# An antibody Fv against a bacterial four helix bundle protein

Target: MRNAVLQLPDQRTTSEERKVLRAAIRQLDRVEIYLAAVAYMQLDDRAAQRSIRQLRADVDGLKRHLAALRAGTGS

Starting Fv: VH: QVQLQESGPGLVKPSQTLSLSCTVSGGSITSIFYLWSWIRQYPGKGLEWIGYIAIGGLTKYNPSLKSRITISQHTSENQFSLKLNSVTVADTAVYYCARIVILGDGYFAFDIWGQGTMVTVSS VL: QSVLTQPPSASGSPGQSVTISCTGTSSNIGEDDYVSWYQHHPGKAPKLIISEVNKRPSGVPDRFSGSKSGNTASLTVSGLQAEDEAEYYCSSYDEGEIIVFGGGTKLTVL

Computed backbone of the complex, before any changes:
């Protein structure tokens, strides 16, 4: 019976943690811009084109998730 | 030298769509080094960012205007455009196009602006 | 109402220094490394004076300098000259890559 000893600390987002989340979101915003540029440059590799489209979608989703965590809504 | 020039009607009636173009000369709208942006300046007030477009059509819009804005690239004409739907007198402003640097000096600043074009919304 | 607050006016005599403030929040000026400043003479295109808080583009005189502390960015113009009479705008990136501007400061050289 060791599940009860799993200490779940207060996982509230601190001021410093919110700053890190904000910085991560800003970097993801920059990545989106550069991925759009790379997708435009993609000339003759259809597998890479598909991977870049998927990565762009995943970056957008992660960015939205991190924004919710930073705001404290956790959705 | 790279230059930006706004063009479009100076007078638009309320409820109509404001359409502006920005022509890029001395450089290419398809450069990966830049974003292409619209900004406006109200009479007696400061500047308001409208939005930008990146190569490949990625756009970002000011949330206050988002439902009314479309920014598009027109690669064959080396232009980008602004459409602002359902205008009112409050949309009367000087409209600027500008570019944002994403690779190089002036990083994430508007390094080149057009001269601006006055748009009046009036019956 | 501008998101960033600037004094509506500032003035100084030739040769003096003037500092123009630009106050925002922790979500823009406070955490933004890409604060920029623009000089606008009426009838001309705005001109980039400062990028990345404190960097001068090529061709901008070294009497223009930028800094920030907390949620306030500052543009300092030293050795004022008549051609410095213009409107000055600050800009910052806010959450979600939203770009915000100050309301502008009219600098008068006396």
């Amino acid at each position: 019976m060791r599940n009860a000893v799993l200490q779940l600390p207060d996982q509230r987002t601190t001021s410093e943690e919110r700053k890190v989340l904000r910085a991560a979101i800003r970097q993801l915003d920059r990545v989106e811009i550069y991925l759009a540029a790379v997708a435009y440059m993609q000339l003759d590799d259809r597998a890479a084109q598909r991977s870049i489209r998927q990565l762009r979608a995943d970056v957008d989703g992660l960015k939205r998730h991190l924004a919710a965590l930073r705001a404290g809504t956790g959705s | 030298q790279v230059q930006l020039q706004e063009s479009g009607p100076g007078l638009v009636k309320p409820s109509q769509t404001l359409s502006l173009s920005c022509t890029v000369s001395g450089g290419s709208i398809t450069s990966i080094f830049y974003l292409w942006s619209w900004i406006r300046q109200y009479p007696g007030k400061g500047l308001e960012w409208i939005g930008y477009i990146a190569i490949g059509g990625l756009t970002k819009y000011n949330p206050s205007l988002k439902s009314r804005i479309t920014i598009s690239q027109h690669t064959s004409e080396n232009q980008f455009s602004l459409k602002l739907n359902s205008v009112t007198v409050a949309d009367t402003a000087v409209y600027y196009c500008a570019r944002i640097v994403i690779l190089g000096d002036g990083y994430f600043a508007f390094d080149i602006w057009g001269q601006g074009t006055m748009v009046t919304v009036s019956s | 109402q501008s998101v960033l607050t600037q004094p509506p006016s500032a003035s100084g005599s030739p040769g003096q220094s003037v500092t123009i403030s630009c106050t925002g929040t922790s979500s823009n000026i406070g955490e933004d490394d890409y604060v920029s400043w623009y000089q606008h003479h009426p009838g001309k295109a705005p001109k980039l004076i400062i990028s990345e808080v404190n960097k001068r583009p090529s061709g901008v005189p070294d009497r223009f300098s930028g800094s920030k502390s907390g949620n306030t960015a500052s543009l300092t113009v030293s050795g004022l000259q008549a051609e410095d009479e213009a409107e000055y705008y600050c800009s910052s990136y806010d959450e979600g890559e939203i770009i915000v501007f100050g309301g502008g400061t009219k600098l008068t050289v006396l």

All structures and effects on binding described here were estimates from computer modelling, and none was measured.

## HC isoleucine 32 to valine, LC glutamate 31 to arginine

This mutant was predicted to bind worse than the starting design, the first reference. (HC and LC mark the antibody's heavy and light chains, each numbered sequentially; unmarked residues are the target's.) HC Ile32 had rested against Ala37, and LC Glu31 against Lys19. The mutant could not be placed reliably, but a shorter side chain or a positive charge beside lysine may have been responsible.

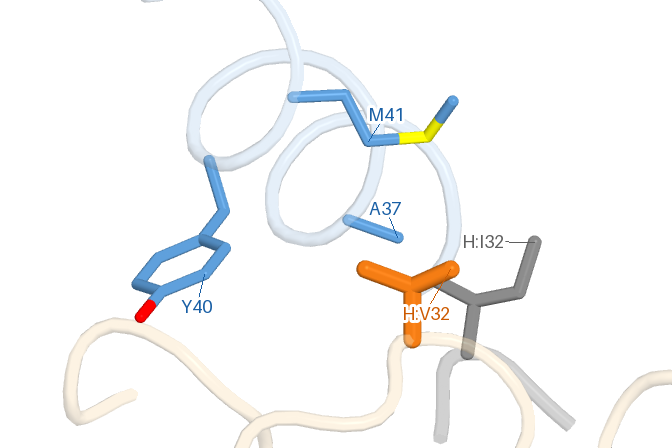
HC isoleucine 32 to valine near Ala37, Tyr40 and Met41, with the old side chain gray, the new one orange and target residues blue. Here and below, any dashes link polar atoms that lie close in one sampled model; some don't hold up in repeat predictions, and the text doesn't count them.

## HC isoleucine 55 to aspartate, HC lysine 60 to tyrosine

Predicted binding trailed far behind that of the reference. HC Ile55 had lain against Ala37 and Tyr40, and HC Lys60 near the similarly charged Lys63. No dependable pose emerged, though aspartate seemed ill suited to that nonpolar patch.

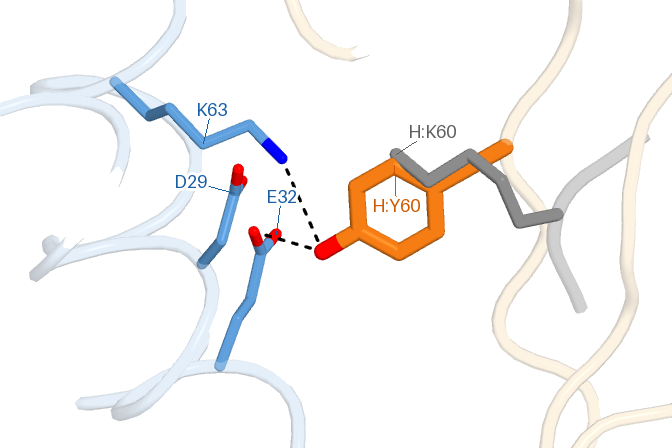
HC lysine 60 to tyrosine, with Asp29, Glu32 and Lys63.

## HC isoleucine 55 to phenylalanine, LC glutamate 31 to glutamine

The modelled result was a loss in affinity. The changes put a bulky ring where HC Ile55 had met Ala37 and Tyr40, and removed a negative charge beside Lys19. The pose was too uncertain to blame either.

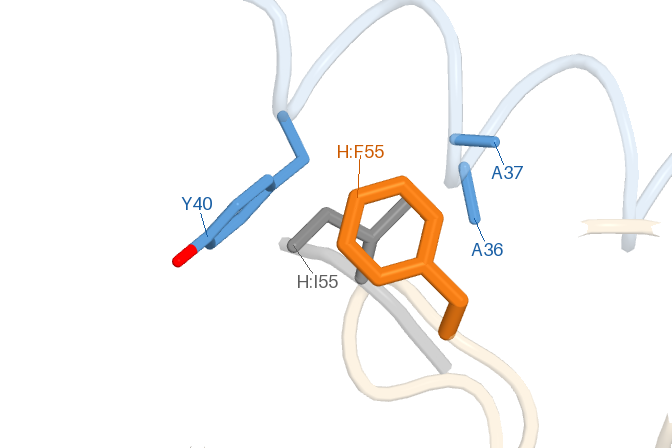
HC isoleucine 55 to phenylalanine, with Ala36, Ala37 and Tyr40.

## HC phenylalanine 33 to asparagine

This change was a predicted gain for binding, and the mutant became the reference. Neither side chain touched the target consistently, so the effect was presumably indirect. Elsewhere, HC Lys60 gained a salt bridge to Asp29, and LC Ser27 settled against Arg22.

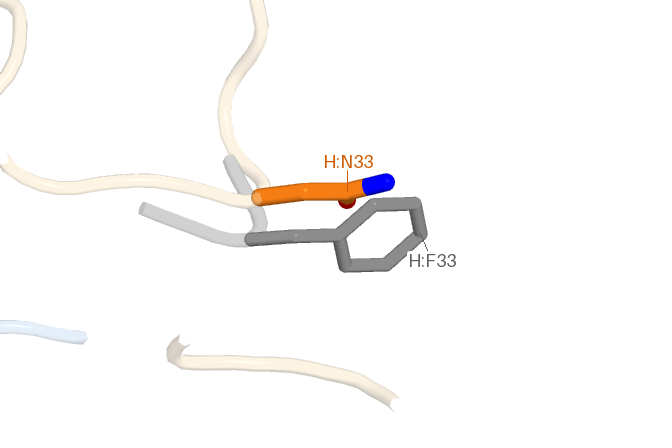
HC phenylalanine 33 to asparagine, with no target residue close enough to draw.

## HC glycine 104 to proline, HC tyrosine 107 to phenylalanine

Introduced into the reference, these changes boosted computed binding, and both were carried forward. The pose shifted: HC Tyr107 had hydrogen-bonded to Tyr34, whereas HC Phe107 lay against Arg26. HC Ile102 and HC Leu103 also left Tyr34, while HC Asp105 gained backbone hydrogen bonds with Arg26 and Gln27. HC position 104 made no lasting contact before or after, but proline may have stiffened this loop, CDR-H3.

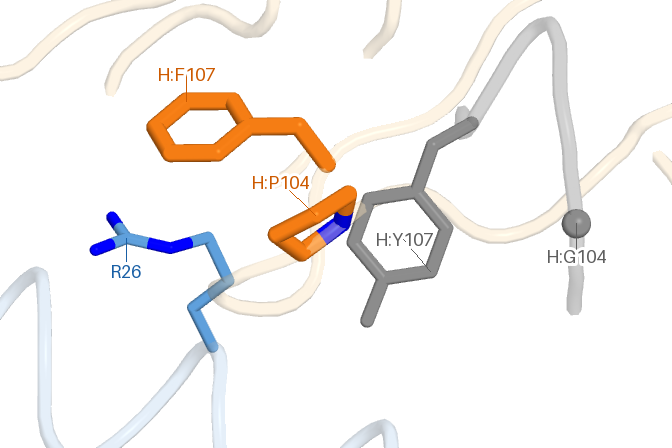
HC tyrosine 107 to phenylalanine and HC glycine 104 to proline, with Arg26 and the old binder overlaid on the new pose.

## LC glycine 96 to glutamate

The expected effect was to reduce binding. LC Gly96 had grazed Arg70, but glutamate found no stable partner. Although LC Glu97 gained salt bridges to Arg22 and Arg26, backbone hydrogen bonds from HC Asp105 and LC Ser26 to those arginines disappeared.

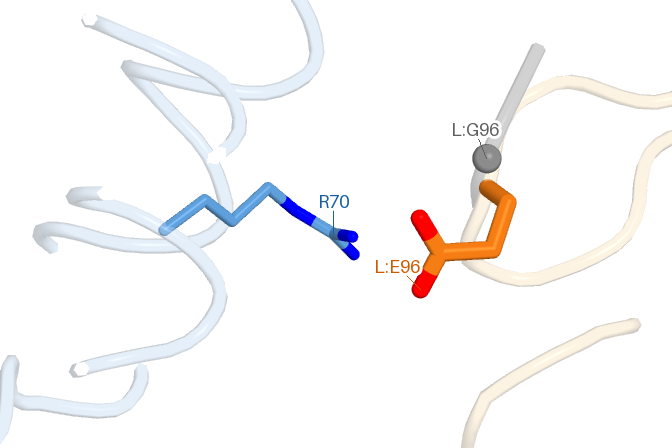
LC glycine 96 to glutamate, with Arg70.

## HC isoleucine 55 to leucine, LC tyrosine 93 to arginine

This mutant bound worse in the model. HC Leu55 preserved the contacts with Ala37 and Tyr40. LC Tyr93 had leaned on Arg26 and hydrogen-bonded to Asp29; arginine lost that bond and, despite a backbone bond with Arg22, brought positive charge against Arg26. Repulsion was a plausible cause.

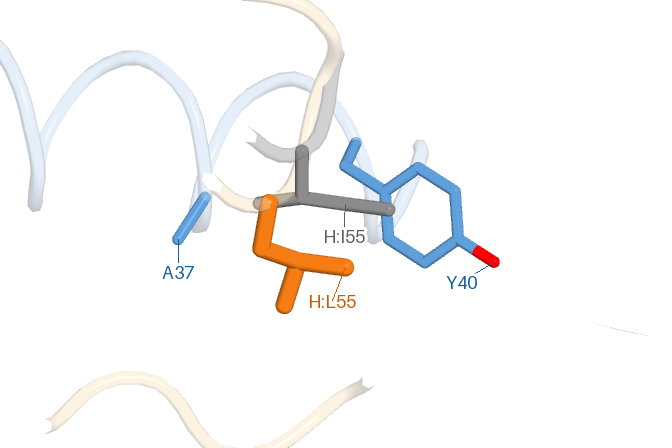
HC isoleucine 55 to leucine, with Ala37 and Tyr40.

## HC isoleucine 55 to phenylalanine

Computed binding fell short of the reference. The ring still met Ala37 and Tyr40, but LC Ser26 lost its bond with Arg22 and LC Glu95 its packing against Arg70. The patch apparently demanded a particular shape as well as nonpolar character.

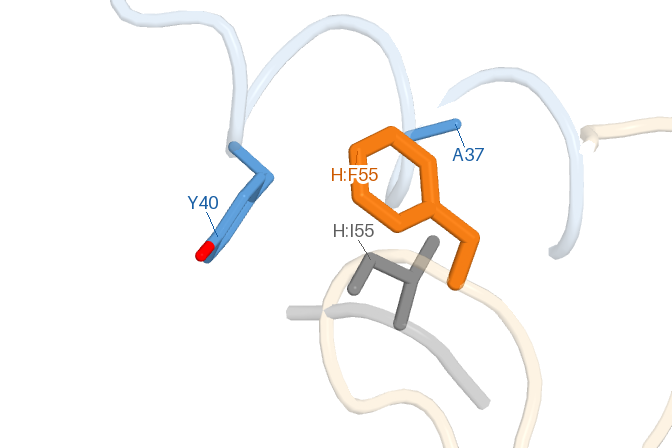
HC isoleucine 55 to phenylalanine, with Ala37 and Tyr40.

## HC glycine 106 to aspartate, LC aspartate 32 to histidine

The prediction was for lower affinity. HC Gly106 had skirted Arg26, Gln27 and Arg30, whereas aspartate made no steady contact. LC His32 reached Arg26, where the original aspartate had only brushed Lys19. HC Asp105 lost its backbone bonds and HC Phe107 left Arg26, suggesting a dislodged loop.

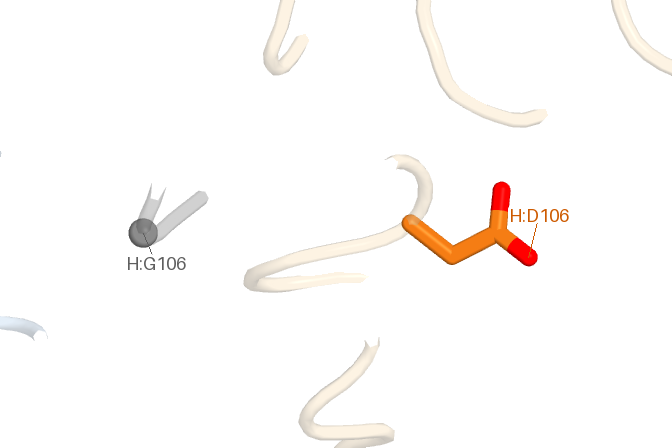
HC glycine 106 to aspartate, with the old binder overlaid on the new pose and no target residue within drawing range.

## LC serine 27 to histidine

This change was a modelled loss for binding. The backbone hydrogen bond with Arg22 survived, but that of LC Ser26 vanished, as did the salt bridge between LC Glu31 and Lys19. The larger side chain may have disturbed its neighbours.

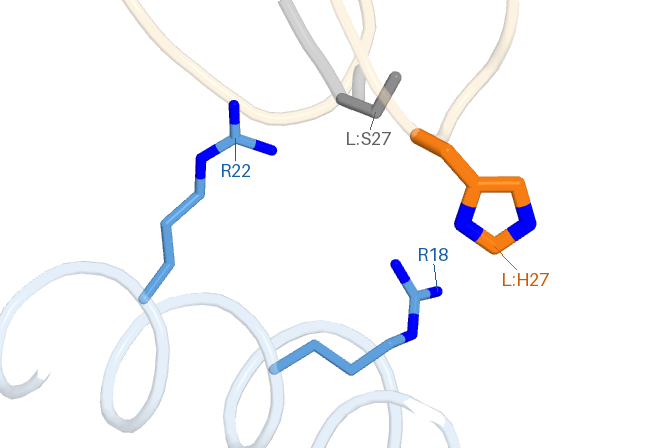
LC serine 27 to histidine, with Arg18 and Arg22.

## HC threonine 30 to serine, HC phenylalanine 107 to tyrosine

Together, these changes impaired predicted binding. HC position 30 stayed in marginal contact with Tyr40, and HC Tyr107 kept the packing against Arg26 while adding a hydrogen bond to it. The contacts did not explain the loss.

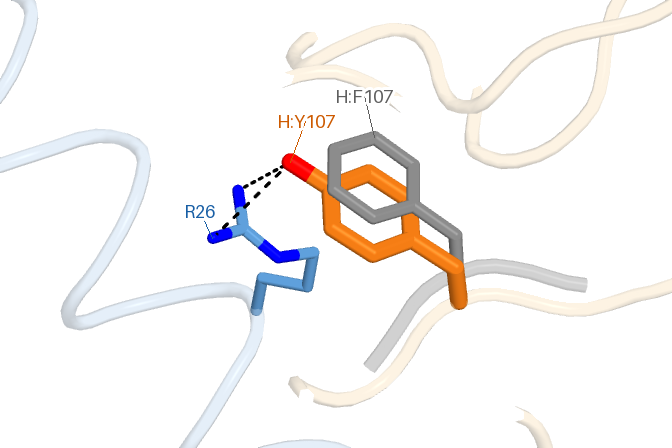
HC phenylalanine 107 to tyrosine, with Arg26.

## HC lysine 60 to arginine, HC glycine 106 to arginine

The computed effect was to reduce binding sharply. HC Arg60 kept the salt bridge to Asp29 and added another to Glu32, still near Lys63. HC Arg106 pressed against Arg26 and Arg30, which glycine had only skimmed, and the HC Asp105 and HC Phe107 contacts were lost. Bulk and positive charge among those arginines probably outweighed the added salt bridge.

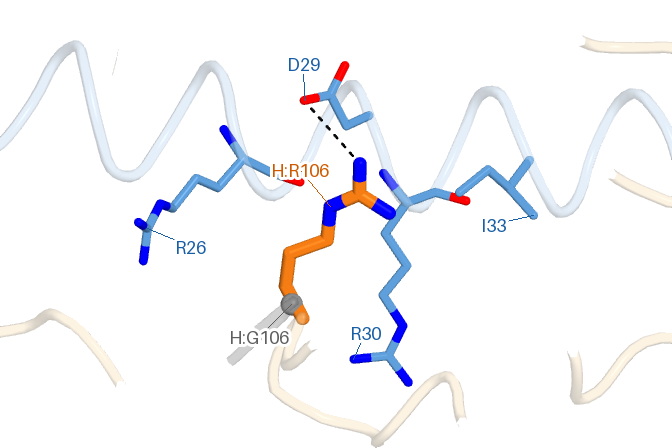
HC glycine 106 to arginine, with Arg26, Asp29, Arg30 and Ile33.

## HC aspartate 105 to threonine

This mutant was expected to bind worse. The backbone hydrogen bonds with Arg26 and Gln27 disappeared, and LC Glu95 lost its hold on Arg18 and Arg22. Threonine branches close to the main chain and may have disfavored the loop shape these contacts needed.

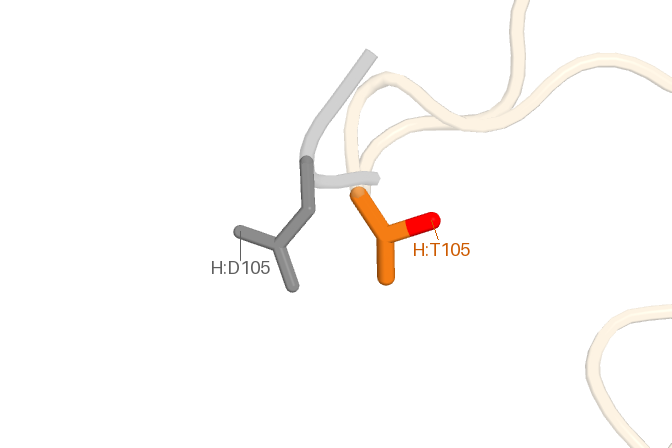
HC aspartate 105 to threonine, with the old binder overlaid on the new pose and no target residue near enough to show.

## HC leucine 35 to isoleucine, HC phenylalanine 108 to aspartate

Modelled binding lagged behind the reference. HC Ile35 still met Ile33. HC Asp108 formed a salt bridge with Arg30, where phenylalanine had only grazed Ile33, but HC Asp105 lost its backbone bonds. The new charge pair apparently did not compensate.

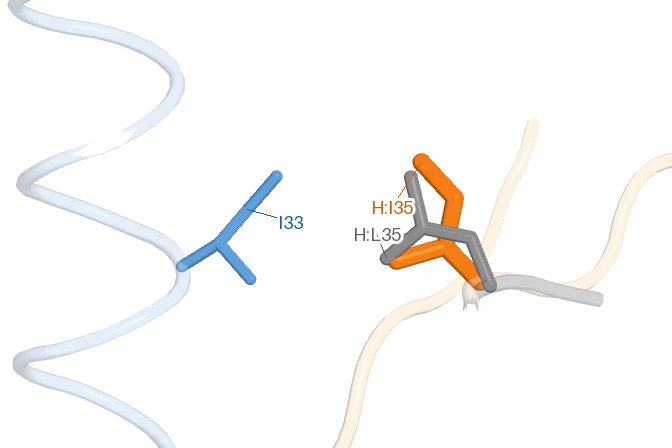
HC leucine 35 to isoleucine, with Ile33.

## HC isoleucine 102 to tryptophan, HC glycine 106 to proline

The calculation pointed to a loss in affinity. HC Ile102 had scarcely reached Ile33; tryptophan lay against Ile33 and Tyr34 and made a backbone bond with Arg30. HC Pro106 retained only a light touch on Arg30. As in the earlier mutants lacking HC Gly106, the HC Asp105 backbone bonds and HC Phe107 packing were lost, suggesting that the loop needed glycine there.

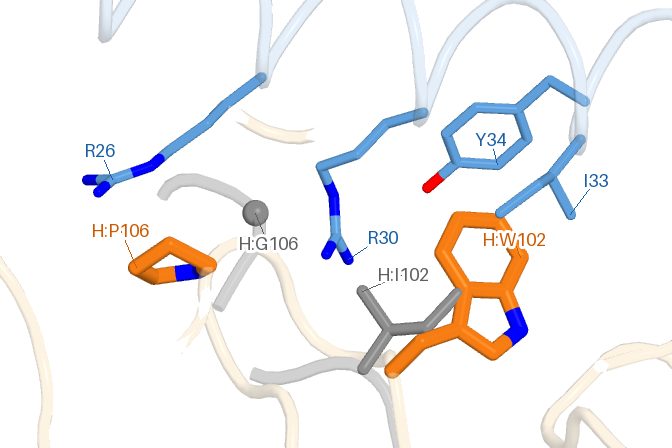
HC isoleucine 102 to tryptophan and HC glycine 106 to proline, with Arg26, Arg30, Ile33 and Tyr34.

## HC aspartate 105 to lysine, HC phenylalanine 108 to leucine

This pair was a predicted gain for binding, and the mutant became the reference. HC Lys105 kept the backbone bonds with Arg26 and Gln27, so these did not require a negative side chain. HC Leu108 nestled against Arg30, replacing phenylalanine's faint contact with Ile33. Arg30 also gained hydrogen bonds with HC Gly106, through the backbone, and LC Tyr93. A closer fit around Arg30 probably helped, though neither change was tested alone.

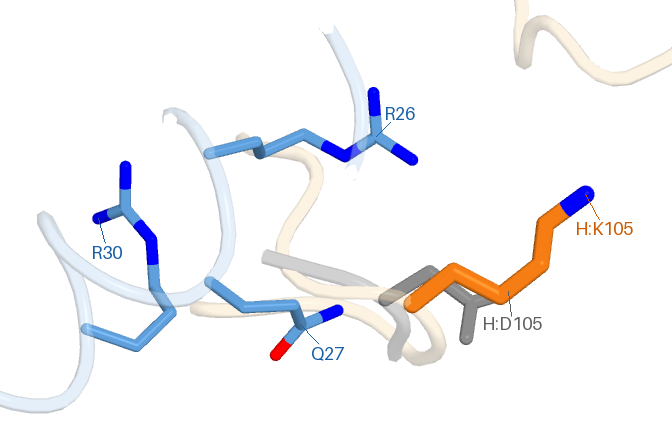
HC aspartate 105 to lysine, with Arg26, Gln27 and Arg30.

## HC leucine 103 to lysine, LC tyrosine 93 to arginine

These changes severely impaired computed binding. HC Lys103 made a backbone bond with Arg30, where leucine had lacked a steady contact. LC Arg93 gave up tyrosine's hydrogen bonds to Asp29 and Arg30 and sat against the similarly charged Arg26. The HC Lys60 salt bridge and HC Lys105 backbone bonds also broke, perhaps because added positive charge unsettled the interface.

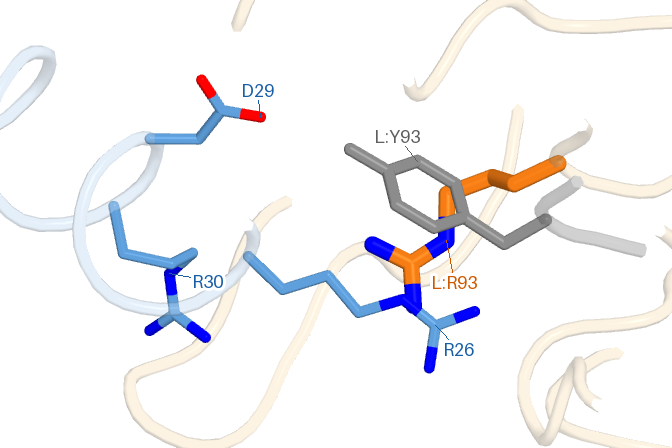
LC tyrosine 93 to arginine, with Arg26, Asp29 and Arg30.

## HC isoleucine 32 to alanine, LC tyrosine 93 to arginine

The predicted effect was weaker binding. HC Ala32 left Ala37 for Tyr34 and a backbone bond with Arg30. LC Arg93 lost tyrosine's packing and hydrogen bonds and faced Arg22, Arg26 and Arg70. Repulsion again seemed likely, although this change was never isolated.

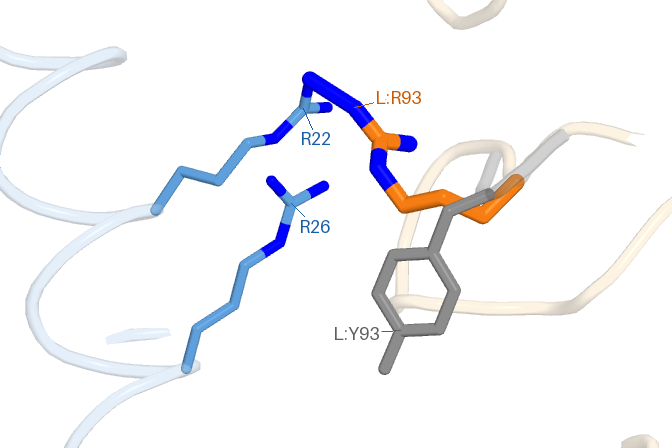
LC tyrosine 93 to arginine, with Arg22, Arg26 and the old binder overlaid on the new pose.

## The final design

The best design carried HC Asn33, HC Pro104, HC Lys105, HC Phe107 and HC Leu108, with the light chain unchanged. It was predicted to bind far better than the start, with moderate confidence in its interface.

Final Fv: VH: QVQLQESGPGLVKPSQTLSLSCTVSGGSITSINYLWSWIRQYPGKGLEWIGYIAIGGLTKYNPSLKSRITISQHTSENQFSLKLNSVTVADTAVYYCARIVILPKGFLAFDIWGQGTMVTVSS VL: QSVLTQPPSASGSPGQSVTISCTGTSSNIGEDDYVSWYQHHPGKAPKLIISEVNKRPSGVPDRFSGSKSGNTASLTVSGLQAEDEAEYYCSSYDEGEIIVFGGGTKLTVL

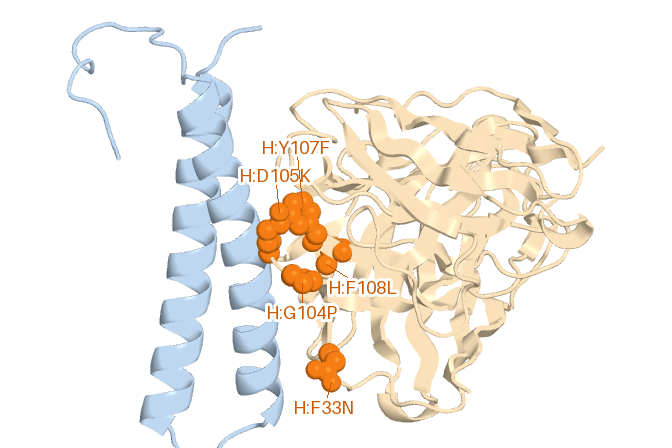
The final complex, with the target pale blue, the binder pale orange and the changed side chains as orange spheres.

## What the target wanted from a binder

On the helical patch of Ile33, Ala36, Ala37 and Tyr40, the predictions favored compact nonpolar side chains: HC Ile32, HC Leu35, HC Ala54, HC Ile55 and HC Leu58. A larger ring at HC position 55 was disfavored.

Around Arg26, Gln27 and Arg30, they favored backbone hydrogen bonds from HC Lys105 and HC Gly106, nonpolar packing from HC Phe107 and HC Leu108, and a ring able to hydrogen-bond at LC Tyr93. Opposite charges completed the interface: HC Lys60 with Asp29, LC Asp32 with Lys19, LC Asp33 with Arg22, and LC Glu95 and LC Glu97 with Arg70.

The predictions argued against arginine at LC position 93, threonine at HC position 105 and replacing HC Gly106, although only the threonine was tested alone. New salt bridges did not rescue mutants that lost the CDR-H3 backbone bonds.